# Editing a minibinder against an Algoriphagus response regulator receiver domain-containing protein

The target is a response regulator receiver domain-containing protein from Algoriphagus.

Target sequence: MNEKLTIFYADDDLDDLEFFKLIIKQIGGNYEVVTHADGLELLEAINNPPPTPYLVFLDINMPKMNGLEVLKKLRESDKFKNLPVIMLSTTKDGPFVKQSLALGANYYVPKSSRFDELKQSIQHSLQMNWETFIPDHSNFTYSSN

Starting binder sequence: MDLKEIIEFLKKKYKDDKDLQNALDGFLKGRMSKKRQLLYIYAYYQTIDPEELDEEDKKFYEEVKEALEEN

Computed backbone of the complex, before any changes:
């Protein structure tokens, strides 16, 4: 029996957690989703497998430990230096985007309030080859056009 | 359309879907706006094989779709 690929998602908006799980269900494939309401809980879970993380989505604005702090912690670990990390945030401010890139996130996805656009952005993120993608200021942020 | 009626129907018919039940419990606690509740239900029905939808499912799915189109 093939093991599922585990997607971790941290966001303090419980509704966004439920929509994310539904979107992954609609996309299909061999995925499972582990959600956490804060970044500290996500870090504890990632450091105590199983399950082993395949991909991480992070909201920025969370209590206790925000998404940028989580990203920094993940990149300080030799175990997770190549783990794909995607910022999924309502913030479109250039400083947060620039800081996410500098801290070593693979991608920045602005949360859309439109379900179809949100699903498209998540689906695109699942289709990317993060081993070959080199983020820079021109390609780092998702745009639906 | 009676959104409470739809929620109670989903809770009963799809009681074994833990993610759905968790989301519906959040609806009853007032966590999601009415528009987001309708959107969740619409998207949920899209995950179900159309052959598994009974007549009450089809009625509710269409009511939710129409409500979203009016907003």

All structures and binding outcomes here are computed predictions, not measurements.

## Asp19→Lys and Ala43→Leu

Binder Asp19, in helix 2, forms a salt bridge with target Lys21. Binder Ala43, in helix 3, rests against target Leu22 and Phe115 and makes a backbone hydrogen bond to target Gln26. In the prediction, the variant seems to bind far less strongly than the parent sequence, here the starting binder.

No reliable binding arrangement emerges. Lysine would turn an attraction to Lys21 into a repulsion, and the branched leucine may fit poorly, but the two effects cannot be separated. Both edits are dropped.

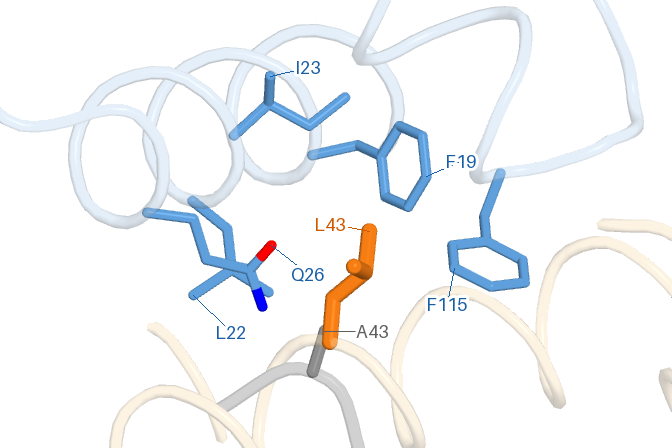
Ala43→Leu near target Phe19, Leu22, Ile23, Gln26 and Phe115, with the old side chain gray, the new one orange and target residues blue. These views use one predicted model apiece and draw its polar contacts as dashes; a bond that most other predictions lack is treated as absent in the text.

## Lys35→Glu and Glu70→Asn

Binder Lys35, in helix 3, and Glu70, in helix 4, make no lasting contact with the target. The resulting variant is predicted to be a tighter binder than the parent sequence.

The new residues also stay clear of the target, so contacts do not explain the gain. Both edits enter the parent sequence.

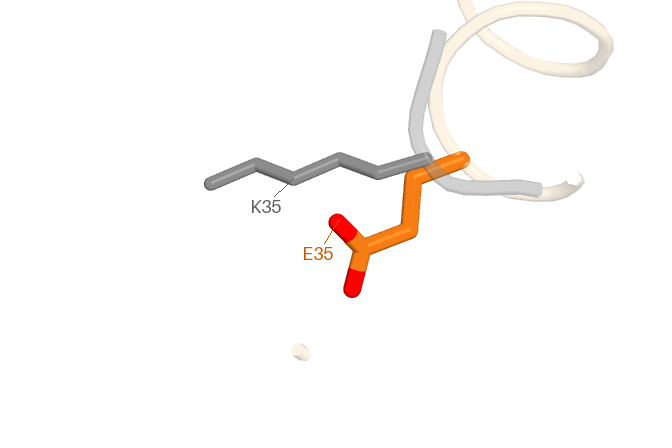
Lys35→Glu, with no target residue near enough to be drawn.

## Ala43→Trp

The small binder Ala43 touches target Leu22 and Phe115, with its backbone bonded to target Gln26. Following this edit, the target is expected to be bound much more weakly than by the parent sequence.

Tryptophan lies against target Leu22, Gln26, Phe115 and Asp116, but the backbone hydrogen bond disappears, and binder Asn22 stops packing against target Glu18. The fused rings may be awkward to accommodate, even though they touch more of the target. Ala43 stays.

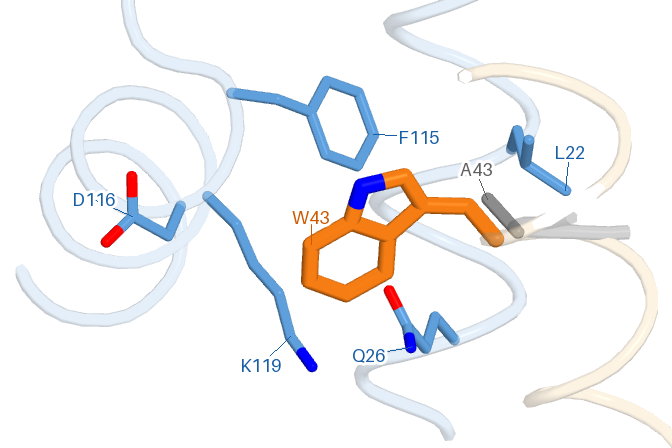
Ala43→Trp beside target Leu22, Gln26, Phe115, Asp116 and Lys119.

## Arg36→Ile

Binder Arg36, in helix 3, pairs with target Asp16 and leans on target Phe19. The predicted effect of the edit on binding is strongly unfavorable.

The model cannot place this variant on the target with confidence. Arginine offers both a long stem for the aromatic ring and a positive tip for the carboxylate. The short, uncharged isoleucine probably cannot do both jobs, and Arg36 is retained.

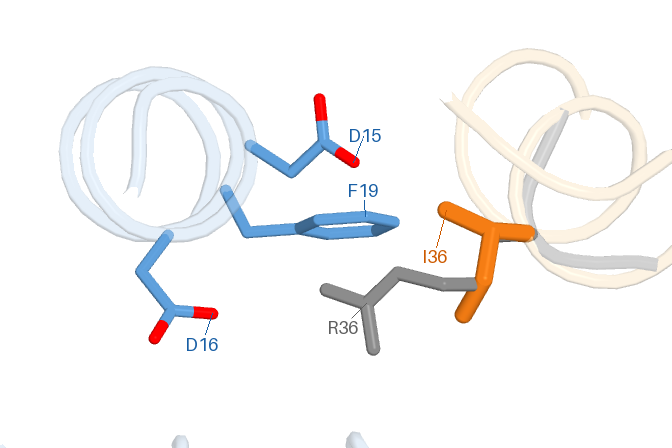
Arg36→Ile laid onto the earlier design's pose, near target Asp15, Asp16 and Phe19.

## Ala23→Ile and Leu39→Phe

Binder Ala23, in helix 2, sits against target Glu18, while binder Leu39, in helix 3, touches target Phe19 and Phe115. This variant appears, by computation, to bind far less strongly than the parent sequence.

Its position on the target is uncertain. Both edits add bulk where the surfaces already meet, so crowding at either site is plausible. Neither is kept.

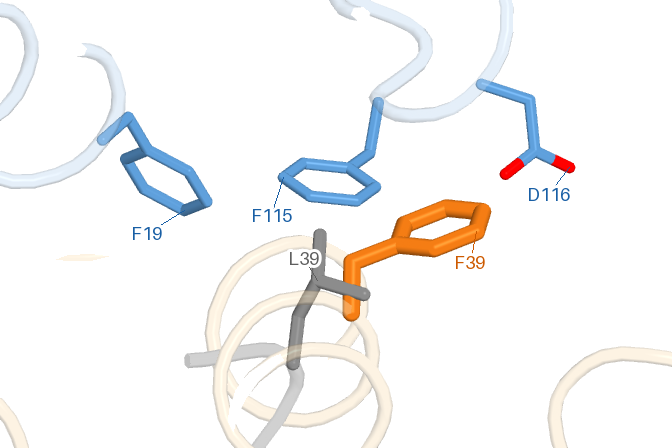
Leu39→Phe near target Phe19, Phe115 and Asp116.

## Ala43→Tyr

Binder Ala43 still meets target Leu22 and Phe115 and holds its backbone bond to target Gln26. With tyrosine here, the design is modelled as a tighter binder than the parent sequence.

Tyr43 preserves the hydrogen bond and packs against Phe115, though no longer against Leu22. Binder Leu39 loses touch with Phe115, and binder Asn22 stops packing against target Glu18. A single six-membered ring may offer Phe115 a good aromatic partner while fitting more easily than tryptophan. Tyr43 joins the parent sequence.

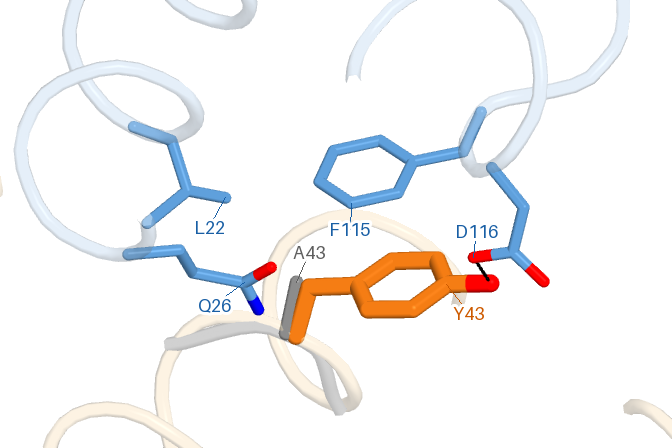
Ala43→Tyr beside target Leu22, Gln26, Phe115 and Asp116.

## Asp17→Asn and Tyr44→Phe

Binder Asp17, in a loop, forms a salt bridge with target Lys25. Binder Tyr44, in helix 3, lies across target Leu22 and Lys25. After these edits, the target is predicted to be bound far less well than by the parent sequence.

Asn17 has no lasting contact, and Phe44 only grazes Leu22. Removing a charge and a hydroxyl looks conservative, yet together the edits leave Lys25 without two of its partners, which may explain the drop. Both are discarded.

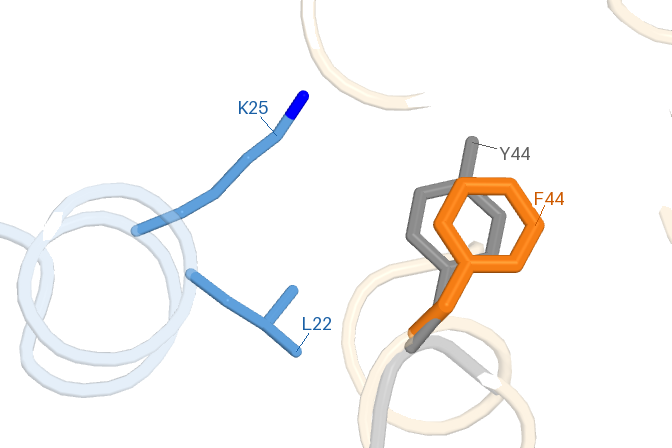
Tyr44→Phe near target Leu22 and Lys25.

## Asn22→Arg

Binder Asn22, in helix 2, hydrogen-bonds to target Glu18. The computed effect of arginine here is unfavorable for binding.

The hydrogen bond is lost, and Arg22 brings its positive charge close to target Lys21. With no salt bridge to offset it, that repulsion is a likely cost. Asn22 remains.

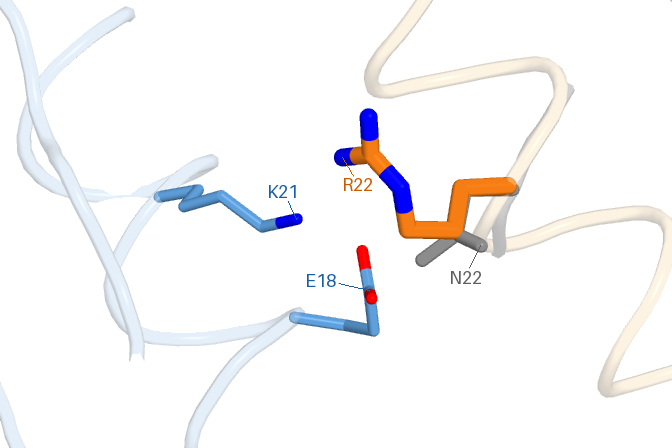
Asn22→Arg near target Glu18 and Lys21.

## Lys4→Leu and Leu39→Glu

Binder Lys4, in helix 1, has no steady target contact, and binder Leu39 now touches only target Phe19. The prediction suggests that this variant binds more strongly than the parent sequence.

Leu4 stays off the interface, while Glu39 still packs against Phe19, presumably through its hydrocarbon stem. Binder Arg31 gains packing and a salt bridge with target Asp15. On the other side of the balance, binder Asn22 loses its hydrogen bond to target Glu18, and binder Asp19 comes near that same negative charge. The Arg31 contacts may account for the gain, though neither edit can be credited alone. Both are carried forward.

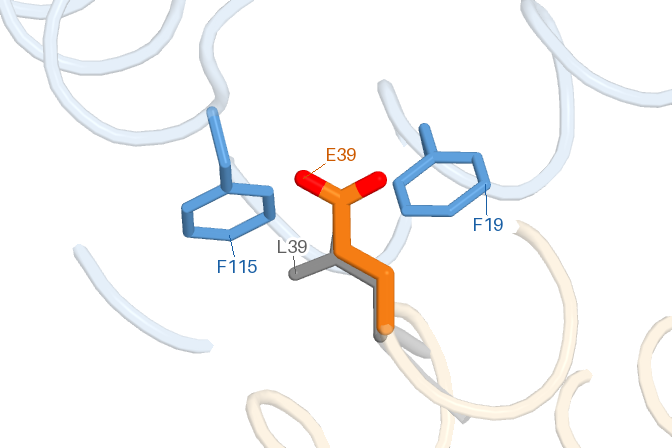
Leu39→Glu near target Phe19 and Phe115.

## Tyr43→His and Tyr44→Lys

Binder Tyr43 touches target Phe115 and bonds through its backbone to target Gln26, and binder Tyr44 rests on target Leu22. The edited design is expected to be a looser binder than the parent sequence.

His43 and Lys44 keep those partners. Binder Asn22 regains its bond to target Glu18 and binder Asp19 moves away from that residue, but binder Arg31 stops packing against target Asp15. A smaller ring and a flexible chain may cover the hydrophobic surface less well than the tyrosines, which both stay.

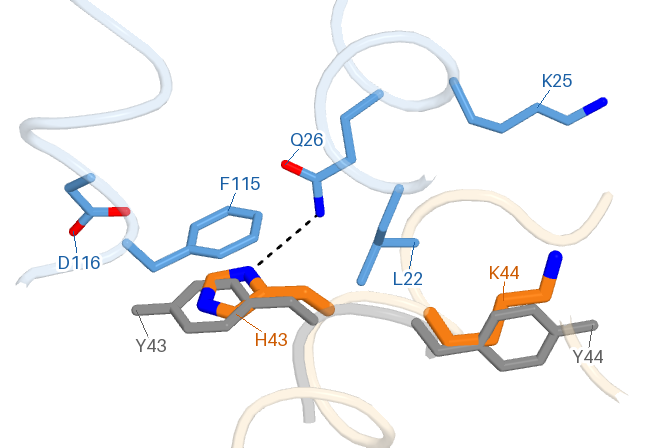
Tyr43→His and Tyr44→Lys near target Leu22, Lys25, Gln26, Phe115 and Asp116.

## Asn22→Arg and Phe60→Tyr

In the current parent sequence, binder Asn22 only brushes target Glu18, and binder Phe60, in helix 4, makes no steady target contact. Following these edits, the target is predicted to be bound about as well as before.

Tyr60 remains off the interface. Arg22 again sits near target Lys21, but this time it also forms a salt bridge with Glu18, and it has no existing hydrogen bond to displace. Attraction and repulsion may roughly cancel, although a contribution from Tyr60 cannot be excluded. The parent sequence is unchanged.

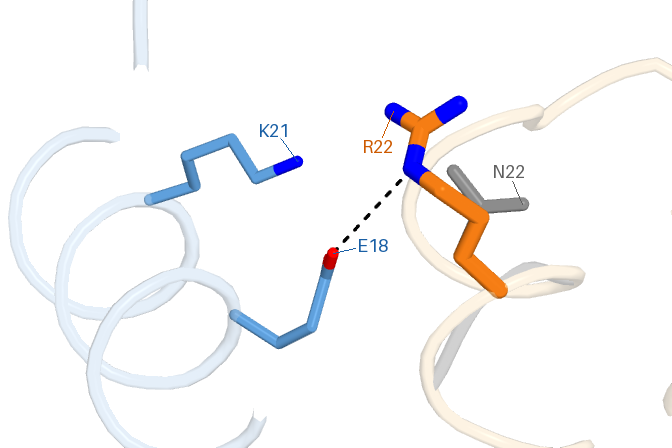
Asn22→Arg beside target Glu18 and Lys21.

## Asp19→Thr and Tyr43→Trp

Binder Asp19 packs and pairs with target Lys21 while lying near the like-charged target Glu18. Binder Tyr43 engages target Gln26 and Phe115. The modelled effect of the two edits is heavily unfavorable for binding.

Thr19 avoids the repulsion and still touches Lys21, but gives up the salt bridge. Trp43 keeps the tyrosine's contacts, while binder Gln46 loses its hydrogen bond to Gln26. As before, tryptophan at 43 coincides with a lost bond to Gln26, suggesting a poor fit, though the missing salt bridge may also matter. Neither edit is adopted.

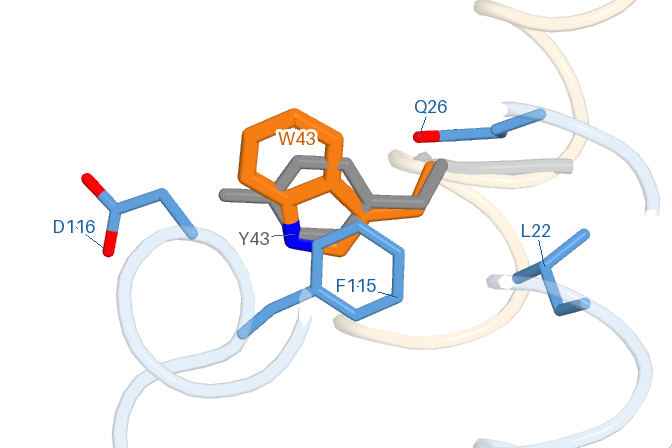
Tyr43→Trp near target Leu22, Gln26, Phe115 and Asp116.

## Tyr40→Leu and Tyr43→Glu

Binder Tyr40, in helix 3, spans target Glu18, Phe19 and Leu22, and binder Tyr43 reaches target Gln26 and Phe115. By prediction, the variant seems to bind much less strongly than the parent sequence.

No dependable complex is obtained. Leucine may be too small to replace the broad ring at 40, and glutamate would put a charge beside Phe115 and the acidic target Asp116. Either could be responsible, and both tyrosines are retained.

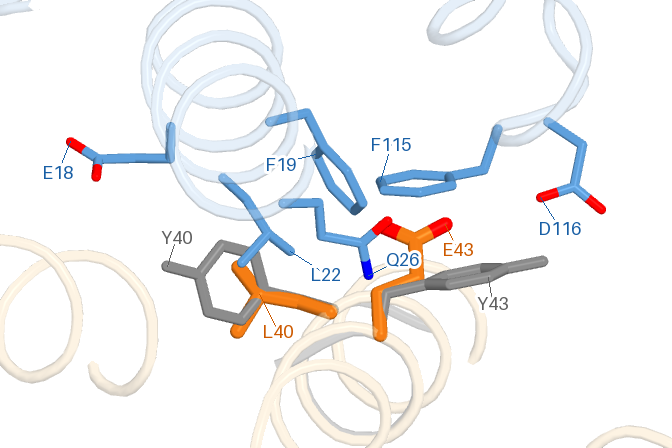
Tyr40→Leu and Tyr43→Glu laid onto the earlier design's pose, near target Glu18, Phe19, Leu22, Gln26, Phe115 and Asp116.

## Ala23→Gly and Tyr44→Val

Binder Ala23 contacts target Glu18, and binder Tyr44 contacts target Leu22. This pair of edits yields what is computed to be a far looser binder than the parent sequence.

The model finds no convincing placement. Both edits remove packing surface, and both glycine and valine favor helices less than alanine does, so poorer contact or a less stable fold could be involved. The edits are set aside.

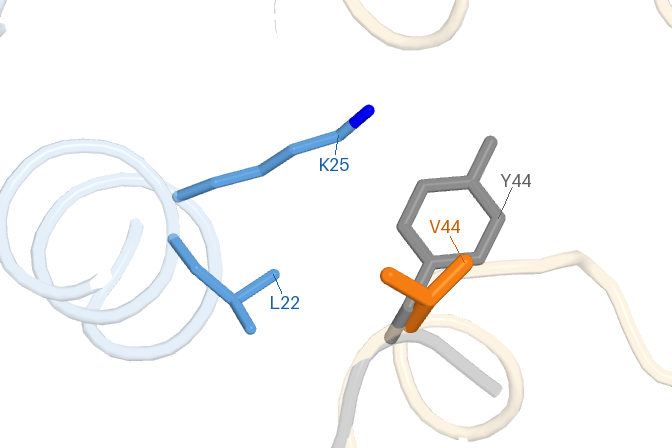
Tyr44→Val near target Leu22 and Lys25.

## Ala23→Glu and Glu39→Gln

Binder Ala23 lies against target Glu18, and binder Glu39 against target Phe19. With these edits, the target is expected to be bound far more weakly than by the parent sequence.

Gln39 keeps the Phe19 contact, but Glu23 presses a negative charge against Glu18. Binder Asp19 shifts away from Glu18 and stops packing against target Lys21, and binder Arg31 stops packing against target Asp15. Repulsion at 23 is a plausible cause, although it is not tested alone. Neither edit is kept.

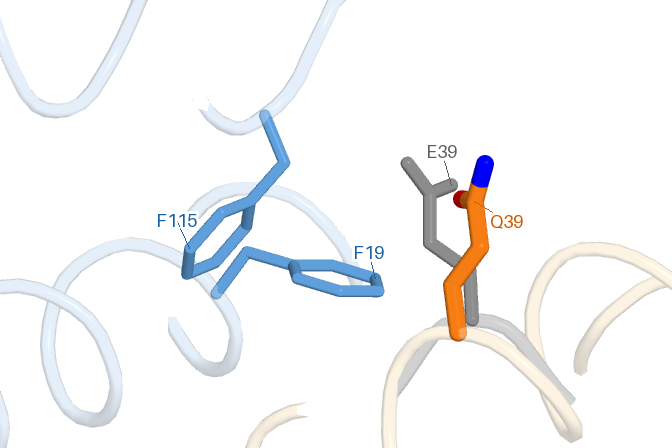
Glu39→Gln near target Phe19 and Phe115.

## Gln46→Met

Binder Gln46, in helix 3, hydrogen-bonds to target Gln26. The predicted effect of this edit is unfavorable for binding.

Methionine is similar in length but lacks the amide, and it makes only glancing contact with Gln26. Binder Tyr43 gains a hydrogen bond to target Asp116, which apparently does not compensate. The position seems to need its polar partner for Gln26, and Gln46 stays.

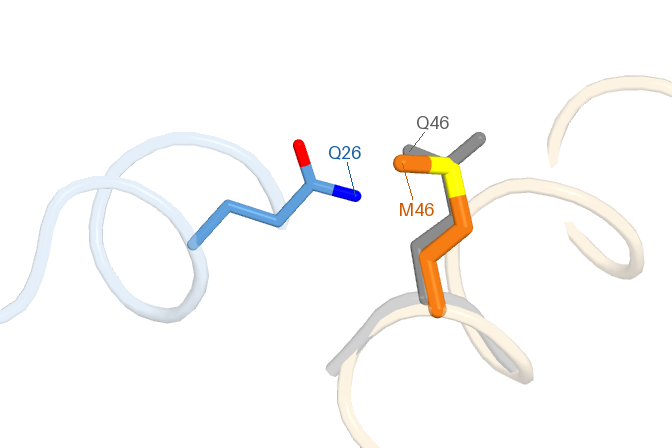
Gln46→Met beside target Gln26.

## Glu39→Arg and Tyr44→Arg

Binder Glu39 and Tyr44 rest on target Phe19 and Leu22, respectively. As modelled, the variant appears to bind far less strongly than the parent sequence.

Arg39 scarcely reaches Phe19. Arg44 keeps contact with Leu22 but lies near the positive target Lys25. Binder Arg36 gains a salt bridge to target Asp15, yet weaker packing and the new repulsion probably outweigh it. Both edits are dropped.

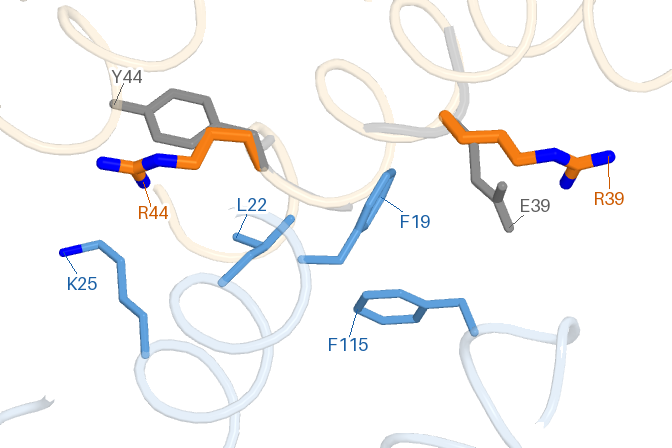
Glu39→Arg and Tyr44→Arg near target Phe19, Leu22, Lys25 and Phe115.

## Glu39→Gly and Tyr44→Glu

The same binder residues, Glu39 against target Phe19 and Tyr44 against target Leu22, are edited again. The result is predicted to be a much looser binder than the parent sequence.

No trustworthy arrangement is found. Glycine leaves no side chain for Phe19 and may loosen helix 3, while glutamate offers Leu22 less hydrophobic surface than a ring. Their separate effects are unknown, and the parent sequence stands.

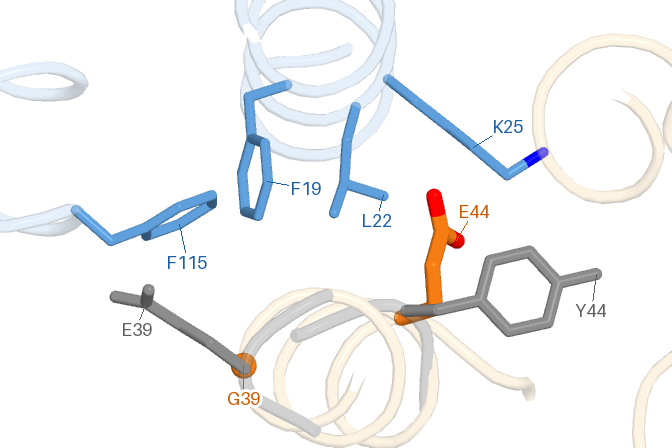
Glu39→Gly and Tyr44→Glu laid onto the earlier design's pose, near target Phe19, Leu22, Lys25 and Phe115.

## Ala23→Met and Arg31→Glu

Binder Ala23 touches target Glu18. Binder Arg31, in the loop before helix 3, packs against target Leu14 and Asp15 and forms a salt bridge with the latter. After these edits, the target is predicted to be bound far less well than by the parent sequence.

Met23 still touches Glu18, but Glu31 has no lasting target contact. Reversing the charge beside an acidic patch likely explains much of the loss, though methionine's bulk may contribute. Neither edit is carried forward.

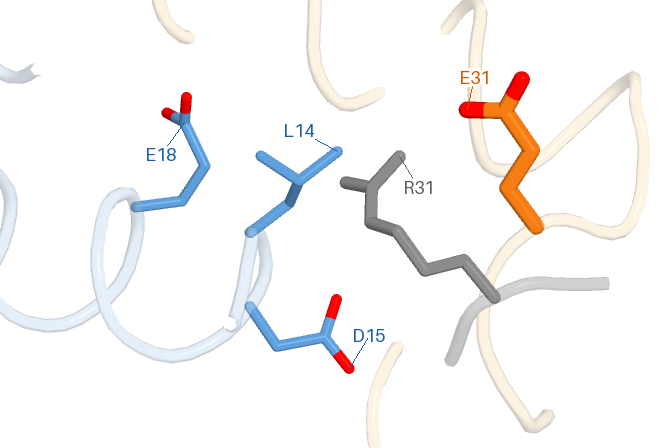
Arg31→Glu near target Leu14, Asp15 and Glu18.

## The resulting design

The best design overall carries Lys4→Leu, Lys35→Glu, Leu39→Glu, Ala43→Tyr and Glu70→Asn. It is predicted to bind far better than the starting binder, and its interface is modelled with confidence.

Final binder sequence: MDLLEIIEFLKKKYKDDKDLQNALDGFLKGRMSKERQLEYIYYYYQTIDPEELDEEDKKFYEEVKEALENN

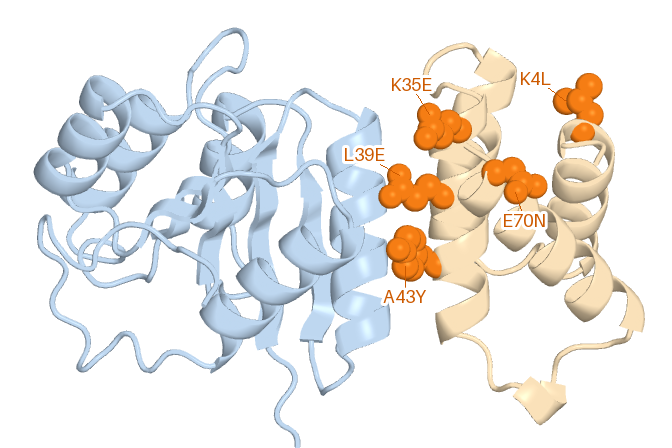
The whole final complex, with the target pale blue, the binder pale orange and the side chains that differ from the start shown as orange spheres.

## What this target wants from a binder

The predictions favor aromatic cover for the target's hydrophobic patch, supplied by binder helix 3. Binder Tyr40 lies over target Glu18, Phe19 and Leu22, binder Tyr44 over Leu22, and binder Tyr43 against target Phe115. The preference at 43 has the most direct support: as single edits from alanine, tyrosine improves predicted binding and tryptophan sharply reduces it. Positions 40 and 44 change only in pairs, but every such variant fares worse. Binder Glu39 suffices against target Phe19, so that contact need not come from a fully hydrophobic residue.

Around this patch, the predictions favor matched charges and hydrogen bonds. Binder Arg31 and Arg36 pair with target Asp15 and Asp16, with binder Met32 also resting on Asp15, and binder Asp19 pairs with target Lys21. Target Gln26 is held by the amide of binder Gln46 and the backbone at 43, while binder Thr47 packs against target Lys25 and Gln26. Alanine remains the safest choice at binder position 23, although its replacements all come with a second edit.

The predictions argue against removing either arginine, losing the hydrogen bonds to Gln26, or placing tryptophan at 43. They also discourage an acid at 23 or 31, and an uncompensated positive charge near target Lys21 or Lys25.